# Designing a nanobody against a lipocalin-like domain-containing protein

The target is a lipocalin-like domain-containing protein from Crocinitomicaceae.

Target sequence: MKIIKYLAIGSVLIASTSLTSCKKEGCTDSAAINYDESAKKDDESCSFQGEAVIWYDESTSQSLTLGGSSTLKYYVDEVLIGSTDASVYWTGAPDCGANGSITVTKDLGNAKSKTFTYKVIDNLGFTVESGILNISANNCENLQISN

Starting nanobody, numbered sequentially: QVQLVESGGGLVQAGGSLRLSCAVSGRTSSDYAVGWFRQAPGKEREFVAGINPYDGSAYVADSAKGRFTISRDNAKNSVYLQMDSLKPEDTALYYCAAVRYDKKTKRIYYARHLYWGQGTQVTVSS

The predicted pose of the binder on its target:
Amino acid sequence: MKIIKYLAIGSVLIASTSLTSCKKEGCTDSAAINYDESAKKDDESCSFQGEAVIWYDESTSQSLTLGGSSTLKYYVDEVLIGSTDASVYWTGAPDCGANGSITVTKDLGNAKSKTFTYKVIDNLGFTVESGILNISANNCENLQISN
Amino acid sequence: QVQLVESGGGLVQAGGSLRLSCAVSGRTSSDYAVGWFRQAPGKEREFVAGINPYDGSAYVADSAKGRFTISRDNAKNSVYLQMDSLKPEDTALYYCAAVRYDKKTKRIYYARHLYWGQGTQVTVSS
Repeated sequence: MKIIKYLAIGSVLIASTSLTSCKKEGCTDSAAINYDESAKKDDESCSFQGEAVIWYDESTSQSLTLGGSSTLKYYVDEVLIGSTDASVYWTGAPDCGANGSITVTKDLGNAKSKTFTYKVIDNLGFTVESGILNISANNCENLQISN
Repeated sequence: QVQLVESGGGLVQAGGSLRLSCAVSGRTSSDYAVGWFRQAPGKEREFVAGINPYDGSAYVADSAKGRFTISRDNAKNSVYLQMDSLKPEDTALYYCAAVRYDKKTKRIYYARHLYWGQGTQVTVSS
């Protein structure tokens, strides 16, 4: 009876493949917040996050102030994310997360980019600017108010 | 084009008064918000006072509140800054500024339609 040889071969193959697979699964995309550099096989667990900074320069600040704006409120998908004094400005685009910046941070889930709406409203209820904000994984989108 | 010409600056003792004038010419319709900025040596240019383009009410920076009064004479196309109780800290080059707005759409045309005068010097001695 050759049953013992047949079962021994099957058991060895199953054990080998199971051990190898368990060591190497995870998120393999380097743009993901949970990227695992040691992972060899993607397990569809990748999660992404992206940022944008909304800013304006001295000329825009002076125009806003002269027009009677003192405070700006920033909305993304109709959720208030921050406010600025209209008299405070940047000489160039700040980095995302810079102290005092209006930085939008969004969970993208398993997507590498998403589109959001934004609106900036002053203390008088006037829309300063509105539009579409495209946020990509592991990136800082630069949005200058300049109208 | 809008053109702005300031006058009325000068030397004054602390506690004194000055009246600055801004003559506005060119396209002087109600489509422009007009006000005052100032710049002291080594400092950033700062807002002083303006007239709300939508309801005509005055607004003044905190540093000048209670001491400075802004007014507009539409017949003369002029804006005035009455400065009372002057302090040495008020020493600066004072600029008249104008920015275009659209009353119907409640929109201000930022940087591309911001205009400046040449400035008038105010010096307050102690």

All structures and binding effects described here come from computation, not experiment.

## 1. His113Lys

What does His113Lys do in the binder's CDR3? Predicted affinity increases, and this variant becomes the running best. Neither side chain contacts the target steadily. Elsewhere, binder Phe47 gains packing against target Leu66, while binder Tyr59 loses a hydrogen bond to target Gly68's backbone. This exchange does not clearly explain the gain.

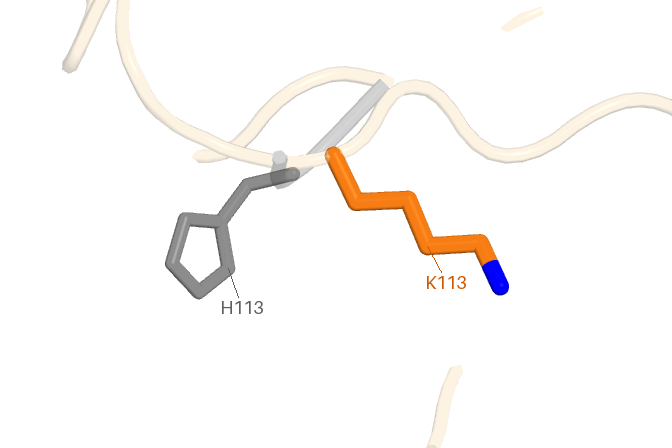
His113Lys is shown with the old side chain gray and the new orange; target residues, blue in other close-ups, are too distant to appear. In every panel, a dashed line is a polar contact in that particular model; the text counts only contacts that most of the models share.

## 2. Ala97Met, Ala98Asp and Arg112Lys

How does CDR3 respond to Ala97Met, Ala98Asp and Arg112Lys together? The variant is predicted to bind far more weakly and is dropped. Both alanines graze target Leu66, and binder Arg112 brushes target Ser63 and Asn147; afterward, the complex cannot be modelled reliably. Bulk or charge beside a hydrophobic leucine may be responsible, but no substitution is isolated.

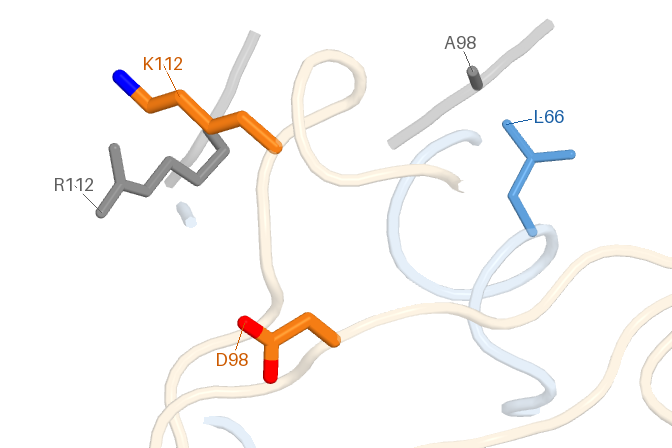
Arg112Lys and Ala98Asp are shown with target Leu66.

## 3. Leu114Ala

What happens when Leu114Ala shortens a CDR3 side chain? Predicted affinity decreases sharply, so leucine stays. It rests against Ser59 and Gln62 on the target's helix, whereas the alanine variant has no dependable placement. Losing that cover over the helix may explain the drop.

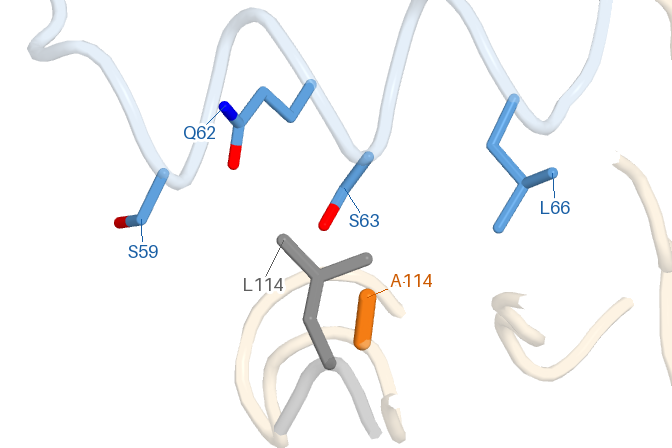
Leu114Ala is shown with target Ser59, Gln62, Ser63 and Leu66.

## 4. Tyr110Thr

Does replacing a CDR3 ring through Tyr110Thr matter? Predicted binding is about the same, and tyrosine remains. The ring lies against target Val128. Threonine instead meets target Ser63, Leu64 and Asn147, hydrogen-bonding to Asn147 and the Ser146 backbone. These contacts may simply compensate for the lost ring.

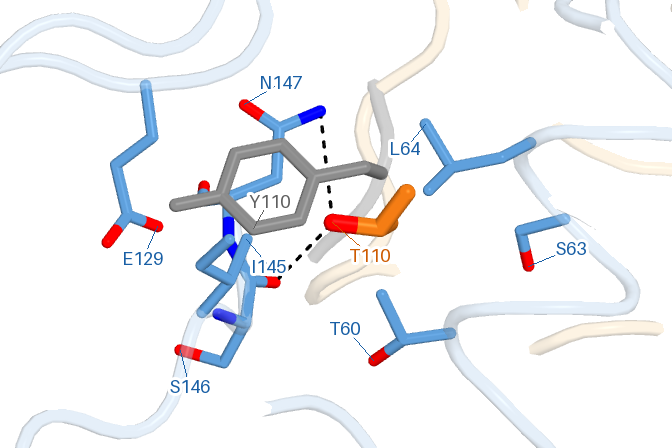
Tyr110Thr is shown with target residues including Ser63, Leu64, Ser146 and Asn147.

## 5. Asn52Arg

What comes of Asn52Arg in CDR2? It is predicted to boost binding and is carried forward. Asparagine makes no lasting contact, while the longer arginine just reaches target Gly67, Gly68 and Leu124. Reach may help, though such light contacts offer only a tentative explanation.

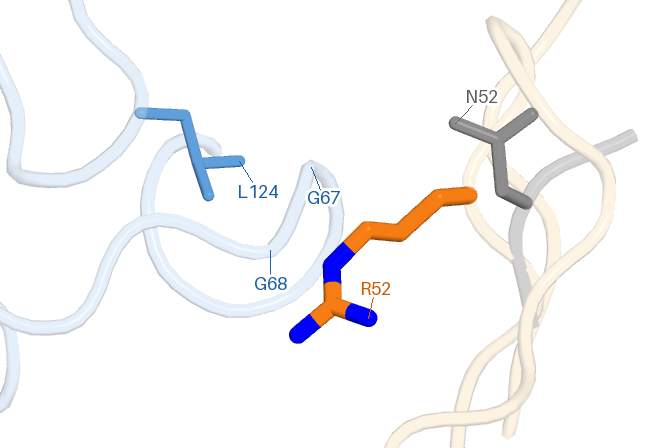
Asn52Arg is shown with target Gly67, Gly68 and Leu124.

## 6. Ala97Val

How does Ala97Val fare at the base of CDR3? It underperforms in silico, so alanine is retained. Valine turns a glancing contact with target Leu66 into packing, and binder Leu114 gains contact with target Ser59 and Ser63. However, binder Ala33 loses its packing against Leu66, suggesting that added bulk disturbs how this leucine is seated.

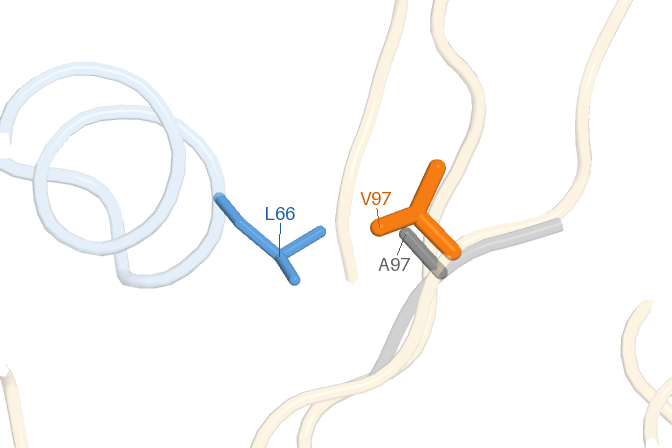
Ala97Val is shown with target Leu66.

## 7. Ile108Thr

What if Ile108Thr makes a CDR3 side chain smaller and more polar? The variant is predicted to bind more tightly and becomes the running best. Isoleucine contacts target Gly67; threonine lies against target Thr127 instead. Hydrogen bonds also appear from binder Tyr110 to target Ser130 and from binder Arg112's backbone to target Asn147, so the benefit may come from the loop resettling.

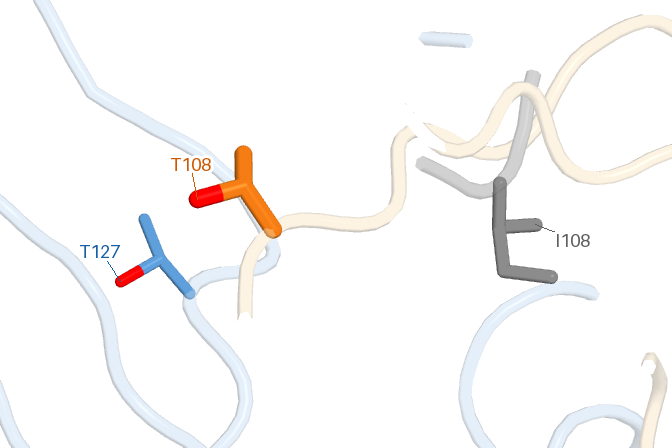
Ile108Thr is shown with target Thr127, the old binder overlaid on the new pose.

## 8. Val99Gln

What does Val99Gln do where CDR3 faces the target's helix? It is predicted to diminish binding and is set aside. Valine packs against target Ser63 and Leu66, whereas glutamine hydrogen-bonds to Ser63. The binder shifts: its Arg52 leaves target Gly68, and its Tyr101 loses a hydrogen bond to target Ser63's backbone and contact with Gly67. Accommodating the longer, polar side chain apparently costs more than its bond returns.

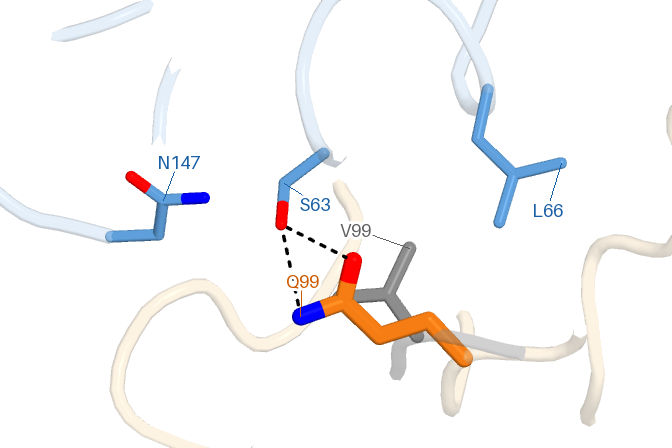
Val99Gln is shown with target Ser63, Leu66 and Asn147.

## 9. Gly50Asn, Tyr101Trp and Arg112Tyr

What follows from combining Gly50Asn in CDR2 with Tyr101Trp and Arg112Tyr in CDR3? Predicted affinity decreases greatly, and none is kept. Asparagine packs against target Leu66, which glycine only grazes, and hydrogen-bonds to its backbone, but binder Ala33 and Phe47 lose their packing there. Tryptophan gives up tyrosine's hydrogen bond to target Ser63's backbone and merely brushes Gly67. Binder position 112 loses its backbone bond to target Asn147. Any of these losses could contribute.

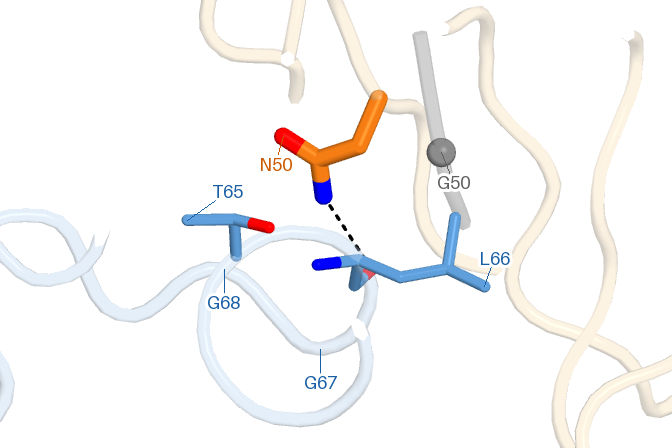
Gly50Asn is shown with target Thr65, Leu66, Gly67 and Gly68.

## 10. Lys106Pro, Ala111Leu and Leu114Pro

How do Lys106Pro, Ala111Leu and Leu114Pro act together in CDR3? The variant outperforms the running best in silico and replaces it. Where alanine skims target Ser63 and Asn147, leucine packs against Val128, Ser146 and Asn147. Binder position 106 loses a faint contact with target Phe126, and position 114 still touches the helix lightly.

Binder Arg112 gains a backbone hydrogen bond to target Ser63, although binder Tyr109 loses one with target Thr127. Fuller hydrophobic packing and a proline-stiffened loop are plausible causes, but the credit belongs to the combination.

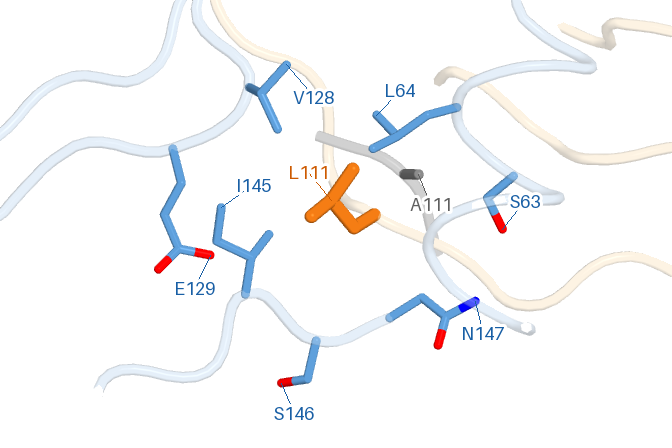
Ala111Leu is shown with target residues including Val128, Ser146 and Asn147.

## 11. Leu111Pro

What does another CDR3 proline, Leu111Pro, bring? Predicted affinity is essentially unchanged, so leucine stays. Packing moves from target Val128, Ser146 and Asn147 to Ser63 and Leu64, and binder Arg107 gains a hydrogen bond to target Leu124's backbone. Either nonpolar side chain seems able to serve here.

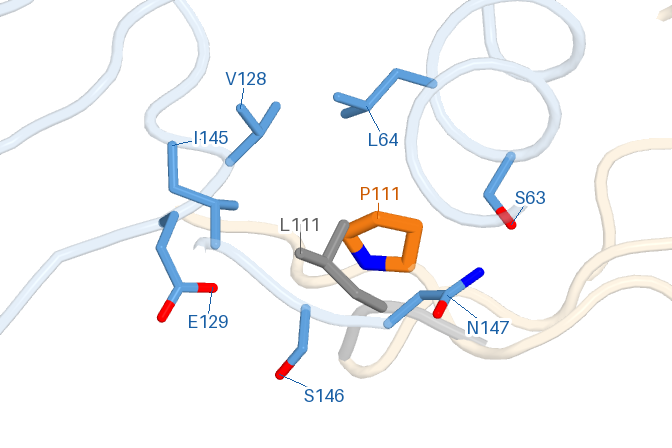
Leu111Pro is shown with target residues including Ser63, Leu64 and Val128.

## 12. Tyr59Phe

Does removing a CDR2 hydroxyl through Tyr59Phe change anything? The variant performs comparably in silico and is not adopted. Both rings contact target Gly68, and phenylalanine also meets Leu66. The hydroxyl appears dispensable in this setting.

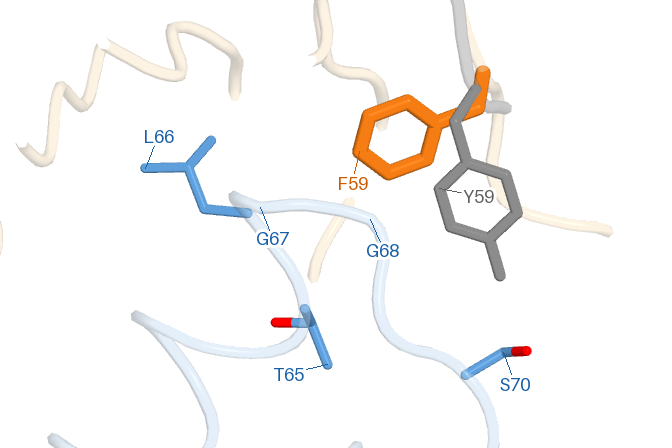
Tyr59Phe is shown with target residues including Leu66 and Gly68.

## 13. Val99Gly

What if Val99Gly removes a CDR3 side chain altogether? Predicted binding holds roughly level, and valine remains. Glycine hardly reaches target Leu66, but binder Ala97 and Pro114 now pack there, perhaps standing in for valine. Binder Leu111 loses contact with target Val128 and Ser146 without an evident net cost.

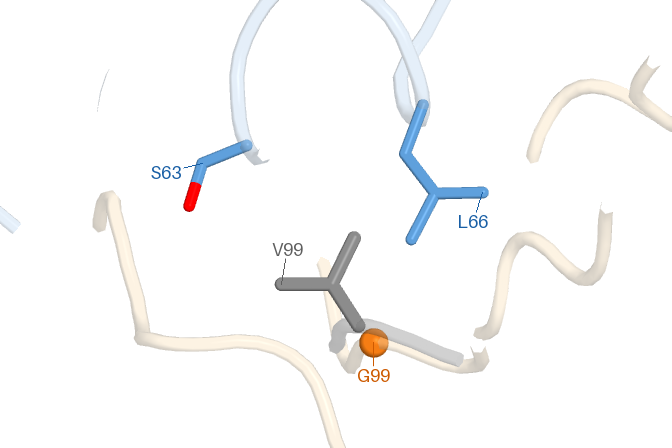
Val99Gly is shown with target Ser63 and Leu66.

## 14. Arg112Pro

How does CDR3 take Arg112Pro? The variant is predicted to bind more weakly, so arginine stays. The backbone hydrogen bond to target Ser63 survives, but neighboring Leu111 trades target Val128, Ser146 and Asn147 for Leu64. Leu111Pro makes a similar trade harmlessly, so backbone restriction or the lost charge may matter more.

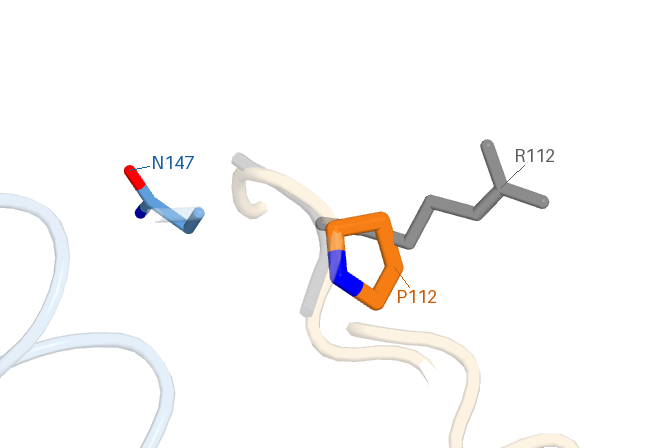
Arg112Pro is shown with target Asn147.

## 15. Pro114Ile

What is the effect of Pro114Ile in CDR3? Predicted affinity decreases steeply, and proline is retained. Isoleucine packs against target Gln62, which proline only brushes. Yet binder Leu111 leaves target Ser146, binder Arg112 loses its backbone bond to target Ser63, and binder Lys113 stops packing against target Asn147. Isoleucine, which branches nearer the backbone than leucine, may reshape the preceding loop.

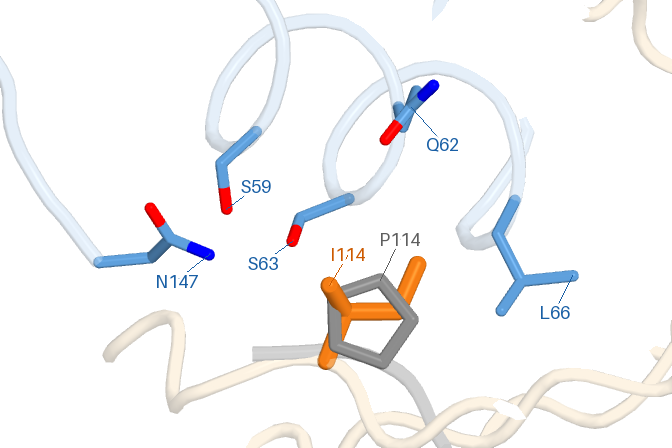
Pro114Ile is shown with target residues including Gln62, Ser63 and Asn147.

## What this target wants from a binder

The best design overall is variant 10, carrying Asn52Arg, Lys106Pro, Ile108Thr, Ala111Leu, His113Lys and Leu114Pro. It is predicted to bind far more tightly than the start, with a confidently modelled interface.

Final sequence: QVQLVESGGGLVQAGGSLRLSCAVSGRTSSDYAVGWFRQAPGKEREFVAGIRPYDGSAYVADSAKGRFTISRDNAKNSVYLQMDSLKPEDTALYYCAAVRYDKKTPRTYYLRKPYWGQGTQVTVSS

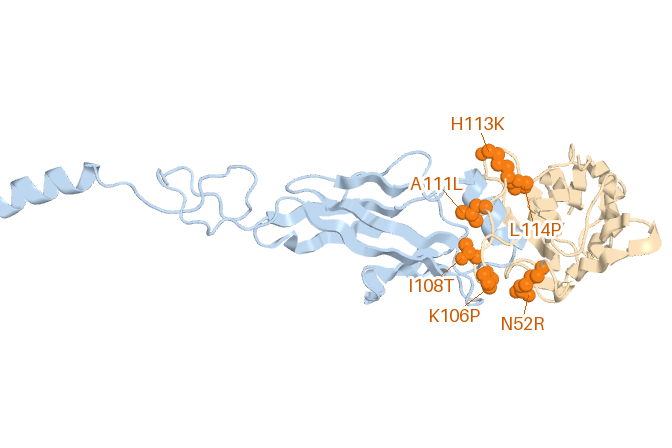
The final complex is shown with the target pale blue, the binder pale orange and substituted side chains as orange spheres.

The predictions favor an uncrowded hydrophobic seat for target Leu66, built from binder Ala33, Phe37, Phe47 and Val99, with small residues at 50, 97 and 98. Binder aromatics line the same stretch: Trp116, Tyr101 and Tyr59 meet target Gln62, Gly67 and Gly68, respectively. Binder Glu44 adds a hydrogen bond to target Tyr89.

They also favor a CDR3 that spans the target's helix and neighboring loops. Binder Arg107, Thr108 and Tyr109 follow target Gly125 to Thr127, a nonpolar residue fills binder position 111, and binder Tyr101 and the Arg112 backbone hydrogen-bond to target Ser63. Long, basic side chains are preferred at binder positions 52 and 113.

The models disfavor valine at binder position 97, glutamine at 99, proline at 112, and especially alanine or isoleucine at 114. A new contact is worth pursuing only after weighing what it displaces nearby.